# Sequence changes in a minibinder against an HTH arsR-type domain-containing protein

The target was an HTH arsR-type domain-containing protein from Rhodobacterales.

Target sequence: MKHESHSPEDVDVFASQFAALGSEHRLSVLRTLVRAGPEGLSIGALGERCGITGSTLTHHMKILAAAGLVTQEKQGRSIICVAAEMDVMRALSDYLLSECCADCPTEKDADHG

Starting minibinder sequence: LFDFLEENAESKNWEEGRRILREEAEQARRRWKESGMSPEITRTAYRILIFLVDEMVDYFARQHQ

Co-folded model of the target and the binder:
Amino acid sequence: MKHESHSPEDVDVFASQFAALGSEHRLSVLRTLVRAGPEGLSIGALGERCGITGSTLTHHMKILAAAGLVTQEKQGRSIICVAAEMDVMRALSDYLLSECCADCPTEKDADHG
Amino acid sequence: LFDFLEENAESKNWEEGRRILREEAEQARRRWKESGMSPEITRTAYRILIFLVDEMVDYFARQHQ
């Protein structure tokens, strides 16, 4: 039963999400899905809406899904893409505001002053 | 952010909340820059935070209409 435990992997999840959204293209993809709502969009419709199509979009969706920011489900011949629940967005925003400086990739704690 | 919106739910002005939260994001961007965070990482963090503010404000507005 891991749904209630506070996992050390929470920090890894936030770092993965930050990295996934470091591309303006992936951020645009996620924004498009959030605005589409809980029914989501087929991958073709998503591509038309965000202007990113083909294997590039598929690659971005895999990165976003690995970070837990989207899900993909096949419905017949279509892949339906849905943004993660708002609780995921809330957790990421809390992380950015409270812990971002401590998580800077270029930490500057070598200061002897 | 979520807690701030909940605390200010009685304000009933979600656009004022958006403006306040966007200003807090700008303040965070300045703090990150002053702390030595690279410009690219700072820009990335700021873009993500603004996206989150906007989408959460819209979410709260719909939930409390």
């Amino acid at each position: 039963m891991k749904h209630e435990s506070h996992s050390p992997e929470d920090v890894d999840v936030f770092a993965s999400q930050f990295a996934a959204l470091g591309s303006e293209h992936r951020l645009s993809v996620l924004r498009t899905l959030v605005r589409a709502g809980p029914e989501g969009l087929s991958i073709g419709a998503l591509g038309e809406r965000c202007g990113i199509t083909g294997s590039t979009l598929t690659h971005h969706m895999k990165i976003l899904a690995a970070a837990g920011l989207v899900t993909q489900e096949k419905q017949g011949r279509s892949i339906i893409c849905v943004a993660a629940e708002m609780d995921v967005m809330r957790a990421l925003s809390d992380y950015l505001l409270s812990e971002c400086c401590a998580d800077c990739p270029t930490e500057k704690d070598a200061d002897h002053g | 952010l979520f807690d701030f919106l909940e605390e200010n739910a009685e304000s009933k002005n979600w656009e004022e909340g958006r403006r306040i939260l966007r200003e807090e994001a700008e303040q965070a961007r300045r703090r990150w820059k002053e702390s030595g965070m690279s410009p690219e990482i700072t820009r990335t963090a700021y873009r993500i935070l603004i996206f989150l503010v906007d989408e959460m404000v819209d979410y709260f507005a719909r939930q409390h209409q």

All structures and outcomes below were computed predictions, and none was confirmed by experiment.

Trial 1. T44L and I48W were made together in binder helix 3, where T44 lay against target F18 and I48 against target F18, L21 and L96. The variant was predicted to bind far less strongly than the starting design, which remained the parent sequence. It could not be placed reliably on the target. Tryptophan may have been too bulky for this hydrophobic patch, although the two changes were not separated.

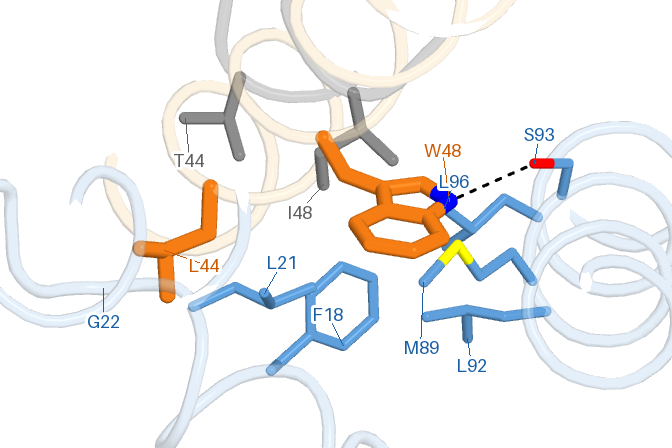
T44L and I48W near target F18, L21 and L96, with old side chains in gray, new ones in orange and target residues in blue. Each close-up shows one of several predicted models, with close polar atoms joined by dashes; the text counts only contacts that most of the models share.

Trial 2. I41L altered a helix 3 residue that only grazed target F18. Benchmarked against the parent sequence, the variant ranked about equally for predicted binding and was not kept. Leucine rested more fully on F18, but this closer contact between hydrophobic side chains apparently added little.

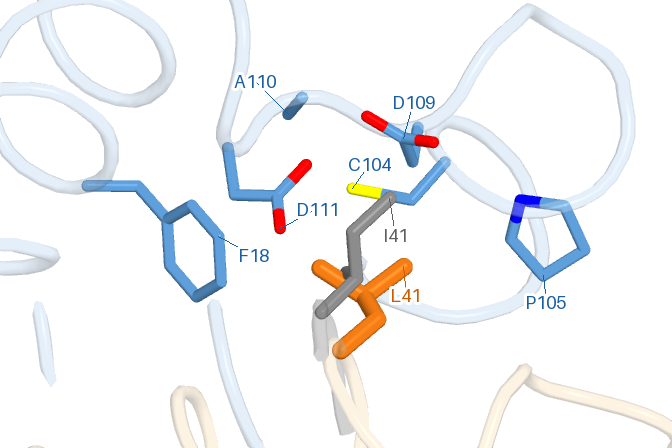
I41L near target F18, C104 and P105.

Trial 3. I48K placed lysine at the helix 3 position that contacted target F18, L21 and L96. The variant was assessed as probably a far worse binder and was discarded. No dependable bound arrangement emerged. The likely cause was the cost of burying a charge among nonpolar side chains, which cannot replace the water it loses.

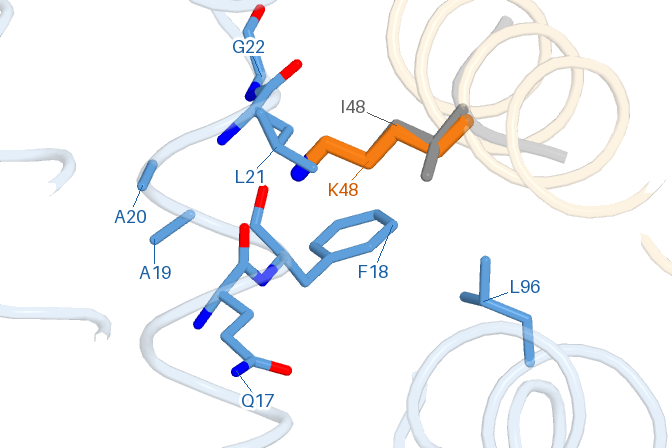
I48K laid onto the pose of the parent sequence, near target F18, L21 and L96.

Trial 4. F2Y added a hydroxyl group to the helix 1 ring that lay against target R90. With F2Y, the binder was expected to hold the target about as tightly as before, and the parent sequence stood. Tyrosine kept the R90 contact, suggesting that the ring common to both residues was sufficient.

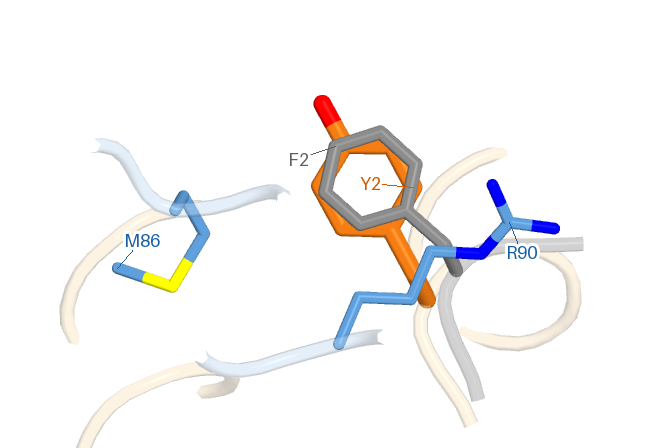
F2Y beside target M86 and R90.

Trial 5. L1M replaced the binder's first residue, which sat in a loop against target L97. The binder bearing L1M outperformed the parent sequence in predicted binding, and the change was carried forward. Methionine also contacted L97. Its flexible, unbranched chain may have fitted that leucine better, although no new partner accounted for the gain.

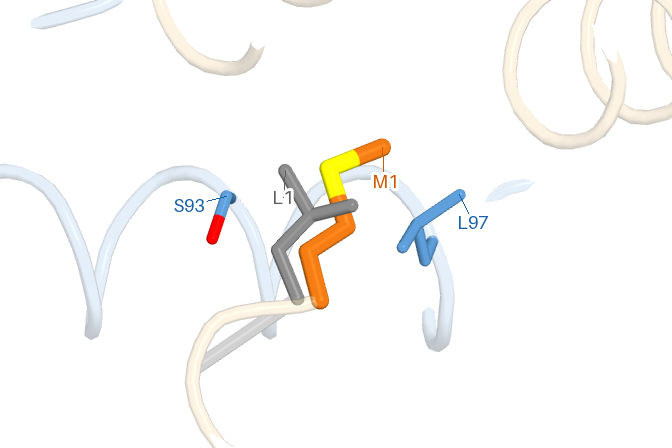
L1M beside target S93 and L97.

Trial 6. L49R put arginine in place of a helix 3 leucine that touched target S93, L96 and L97. Modelling suggested that the change greatly hindered recognition of the target, and it was rejected. Arginine retained only L97, and binder M1 lost its own contact with that residue. A long, charged side chain probably suited these target leucines poorly and disturbed the neighboring packing.

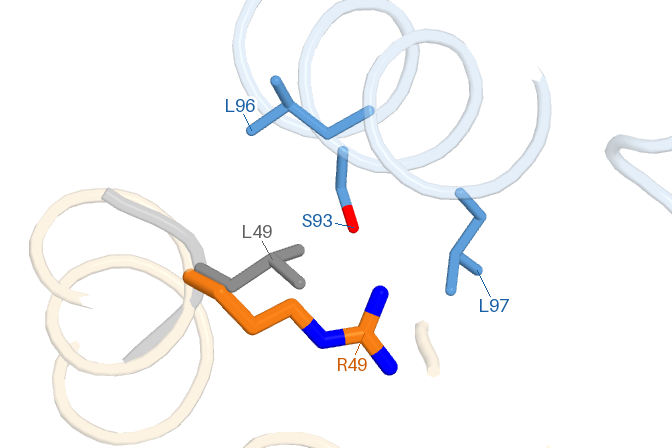
L49R beside target S93, L96 and L97.

Trial 7. L52Q introduced a polar amide into helix 3, where leucine had nestled against target M89, L92 and S93. The variant was computed to bind less strongly than the parent sequence and was set aside. Glutamine kept only M89, and binder L49 lost target L96, although binder F51 and E55 gained packing against target M89 and R35, respectively. Glutamine probably covered the target surface less well than leucine had.

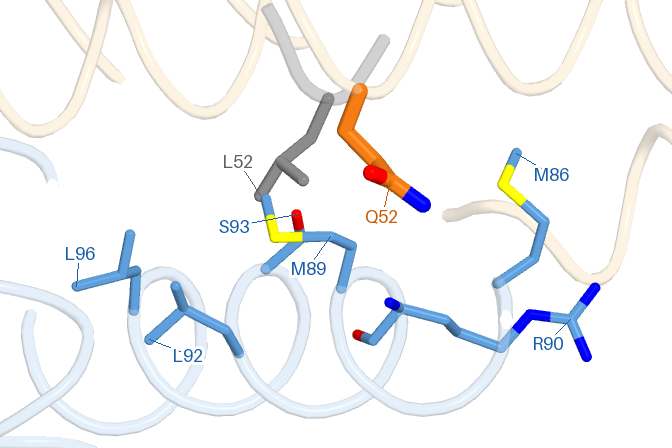
L52Q near target M89, L92 and S93.

Trial 8. L52R replaced the same leucine, in contact with target M89, L92 and S93, with arginine. The variant ranked about level with the parent sequence for predicted binding and was not adopted. Arginine lay along target M89, R90 and S93, close to the like charge of R90. The binder shifted, bringing its W32, T44 and I48 against target L96, G22 and L92, respectively, while its L49 left target L96. The long arginine chain and these new contacts may have offset the repulsion.

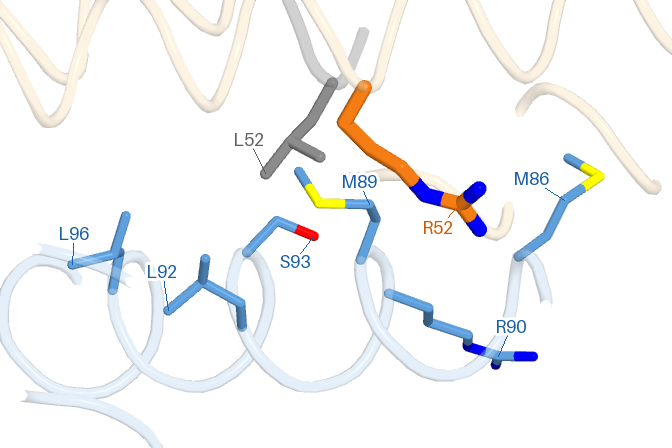
L52R near target M89, R90 and S93.

Trial 9. G17I and E34A were combined in binder helix 2, where neither original residue contacted the target consistently. The variant was predicted to be a better binder and became the parent sequence. Neither new residue engaged the target, but binder W32 gained a contact with target L96. Isoleucine favors a helix more than glycine does, and alanine more than glutamate, so a steadier helix 2 was one possible explanation. Neither change could be credited alone.

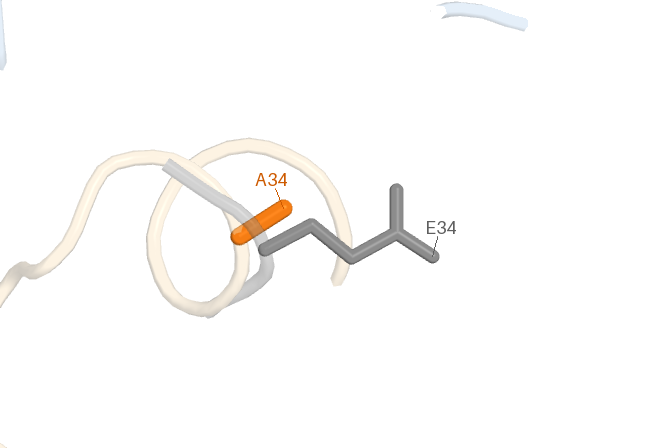
E34A, with no target residue close enough to be drawn.

Trial 10. S35M in helix 2 was paired with F51Y in helix 3. Binder S35 had brushed target C104 and P105, while F51 had rested on target L27, L30 and R31. With both changes, the modelled binder appeared to bind far less tightly, and neither was kept. Methionine found no steady partner, and binder E24 lost target L97. Tyrosine preserved the ring's contacts and added a hydrogen bond to the R31 backbone. Partly burying its hydroxyl may have cost more than that bond returned, but the contacts did not clearly explain so large a decline or single out either change.

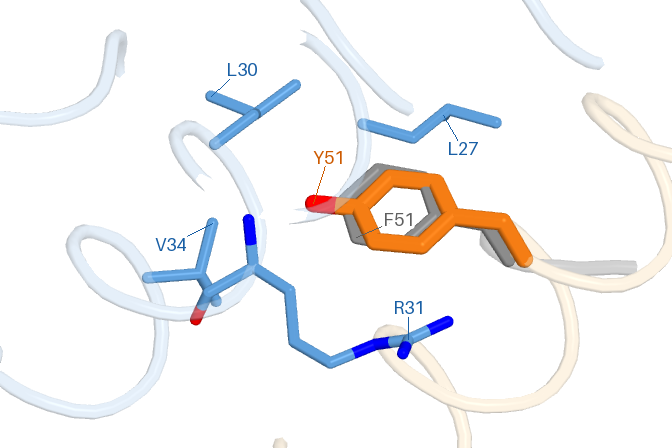
F51Y near target L27, L30, R31 and V34.

Trial 11. W32R exchanged the helix 2 tryptophan that lay on target L96 and C100. The binder bearing W32R was predicted to perform much like the parent sequence, which was retained. Arginine touched C100 and formed a hydrogen bond to the L96 backbone, while binder E24 lost target L97. The polar interaction may have compensated for the missing aromatic surface.

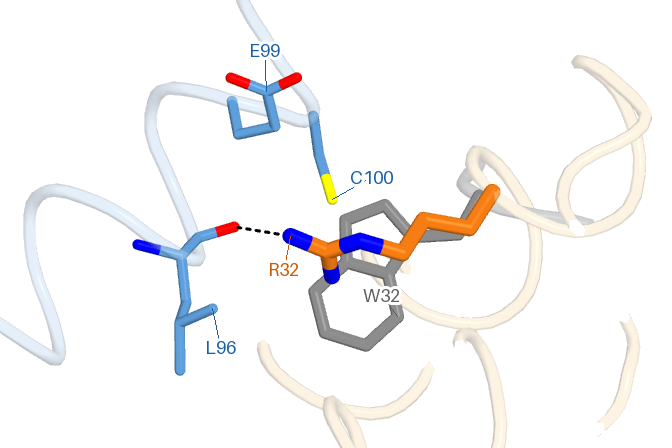
W32R near target L96, E99 and C100.

Trial 12. E24L in binder helix 2 accompanied L52Y in helix 3. The glutamate had touched target L97, and the leucine target M89, L92 and S93. The model suggested that the pair hindered recognition of the target, and both were dropped. Binder L24 made no lasting contact, while tyrosine kept M89 and S93 and reached target M86 and R90 instead of L92. Binder F51 gained target M89, and binder F2 lost target M86. The rigid ring may have fitted poorly, or losing the glutamate's contact may have mattered.

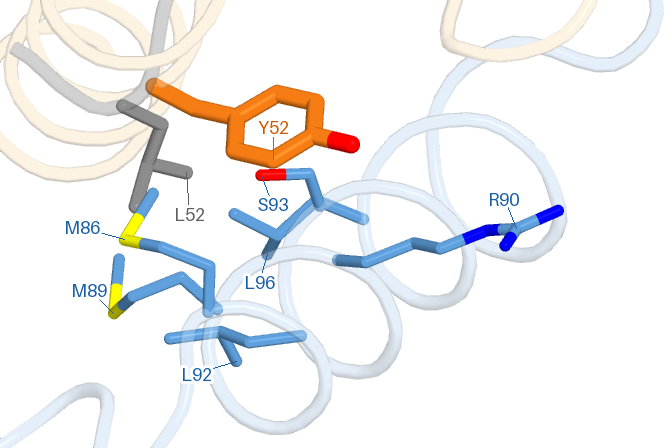
L52Y near target M86, M89, R90 and S93.

Trial 13. V53A shortened a helix 3 residue that had no consistent contact with the target. The variant was predicted to bind more strongly than the parent sequence and replaced it. Alanine also stayed off the target, but binder M56 gained contacts with target M89 and R90, while binder W32 lost target L96. The benefit was presumably indirect, with the smaller, helix-favoring alanine letting this part of helix 3 settle against the target.

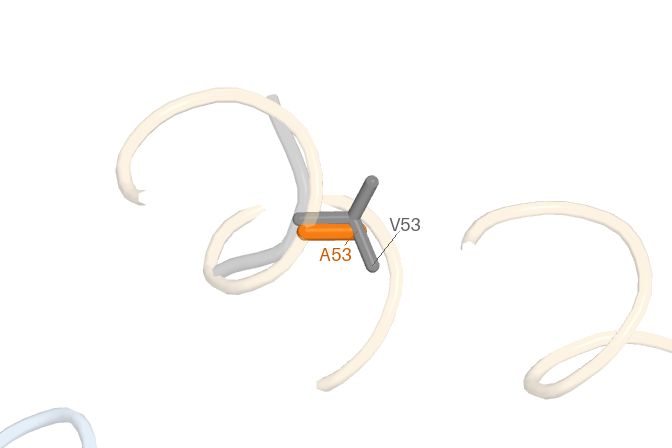
V53A, with no target residue near enough to be shown.

Trial 14. I48L moved the branch point of the helix 3 side chain that met target F18, L21 and L96. Compared with the parent sequence, the variant ranked lower for computed binding and was not kept. Leucine touched the same residues, and binder M37 gained target C101, so the contacts did not explain the decline. Together with trials 1 and 3, this suggested that the site preferred isoleucine's shape as well as its hydrophobicity.

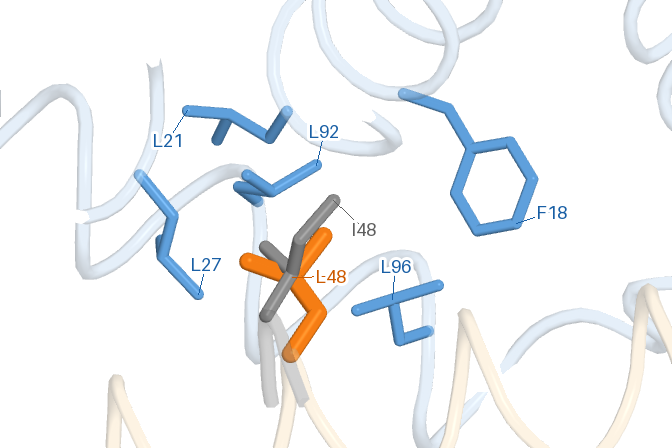
I48L near target F18, L21 and L96.

Trial 15. E24T and A28L were made in binder helix 2, where E24 lay against target L97 and A28 only skimmed it. The prediction marked the variant as probably a worse binder, and the parent sequence stood. Threonine lost the contact, and leucine still made only glancing contact despite its size. As in trial 12, losing the glutamate's packing may have contributed, but neither trial isolated it.

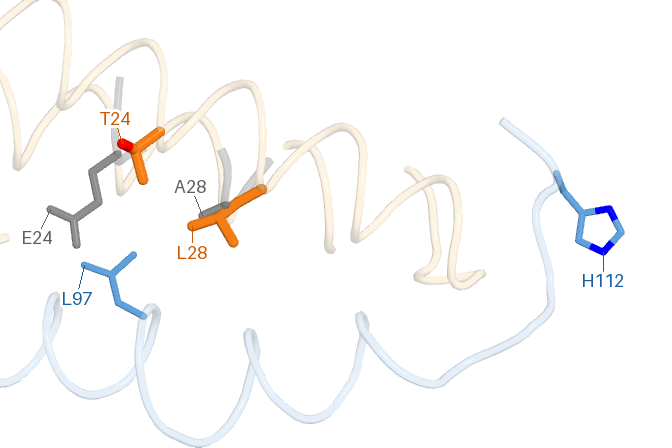
E24T and A28L near target L97 and H112.

Trial 16. D3W in helix 1 was combined with L49Q in helix 3. Binder D3 had formed a salt bridge with target R90, and L49 had contacted target L96 and L97. With these changes, the binder was expected to bind far less tightly, and both were rejected. Tryptophan had no steady partner. Glutamine lost L96 but kept L97, and it touched and hydrogen-bonded to target S93. Either the lost charge pair or, in keeping with trial 6, a polar group beside the target leucines could have been responsible.

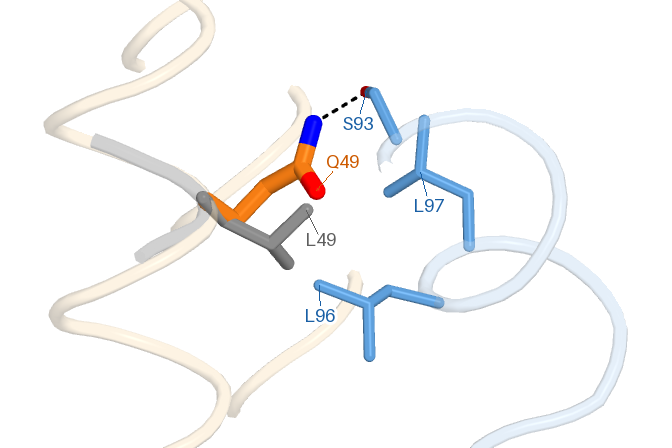
L49Q beside target S93, L96 and L97.

Trial 17. S35V in helix 2 was paired with M37W in the following loop. Binder S35 had rested on target C104, and M37 had lightly touched target C100 and C104. The binder bearing both changes underperformed the parent sequence in predicted binding and was not adopted. Valine made no steady contact, whereas tryptophan lay against C104. The end of helix 2 may have favored a small, polar residue, consistent with trial 10, though the bulky tryptophan could equally have been the cause.

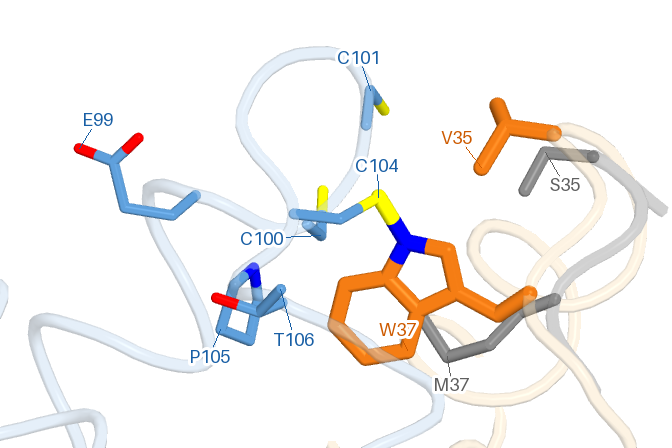
S35V and M37W near target C100, C101, C104 and P105.

The best design overall came from trial 13 and carried L1M, G17I, E34A and V53A. It ranked far above the starting design for predicted binding, and its interface was modelled with confidence.

Final sequence: MFDFLEENAESKNWEEIRRILREEAEQARRRWKASGMSPEITRTAYRILIFLADEMVDYFARQHQ

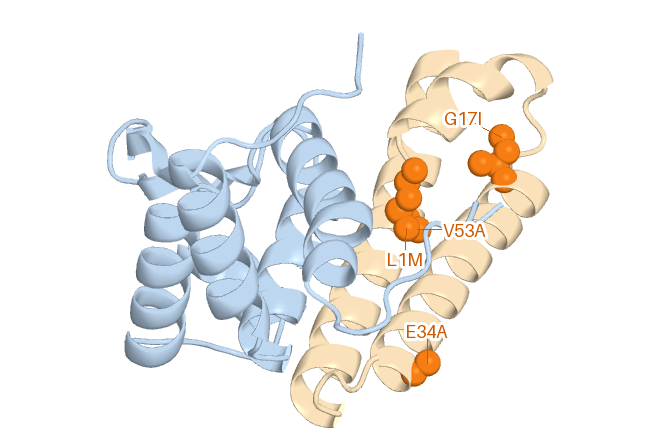
The final complex, with the target in pale blue, the binder in pale orange and side chains that differ from the start as orange spheres.

For this target, the predictions favored a hydrophobic face on binder helix 3. Its I41, T44 and A45 met target F18, I48 met F18, L21 and L96, and L49 covered L96 and L97. Further along, F51 lay on target L27, L30 and R31, while L52, M56 and Y59 lined the target helix from M86 to S93. Salt bridges flanked this face, joining binder R47 to target E24, binder E55 to target R35, and binder D3 and E6 to target R90. Binder M1 and E24 added contacts with target L97, and binder W32 and S35 reached target C101 and C104, respectively.

The preferred binder side chains were isoleucine at 48, leucine at 49 and methionine at 1. Position 52 accepted leucine or arginine but fared worse with glutamine, and positions 2, 32 and 41 tolerated the alternatives tried. The predictions argued most clearly against positive charge at 48 or 49, and less conclusively, from paired changes, against tryptophan at 48, glutamine at 49 and tyrosine at 51 or 52. They favored preserving the hydrophobic core while adjusting helical residues that did not themselves contact the target.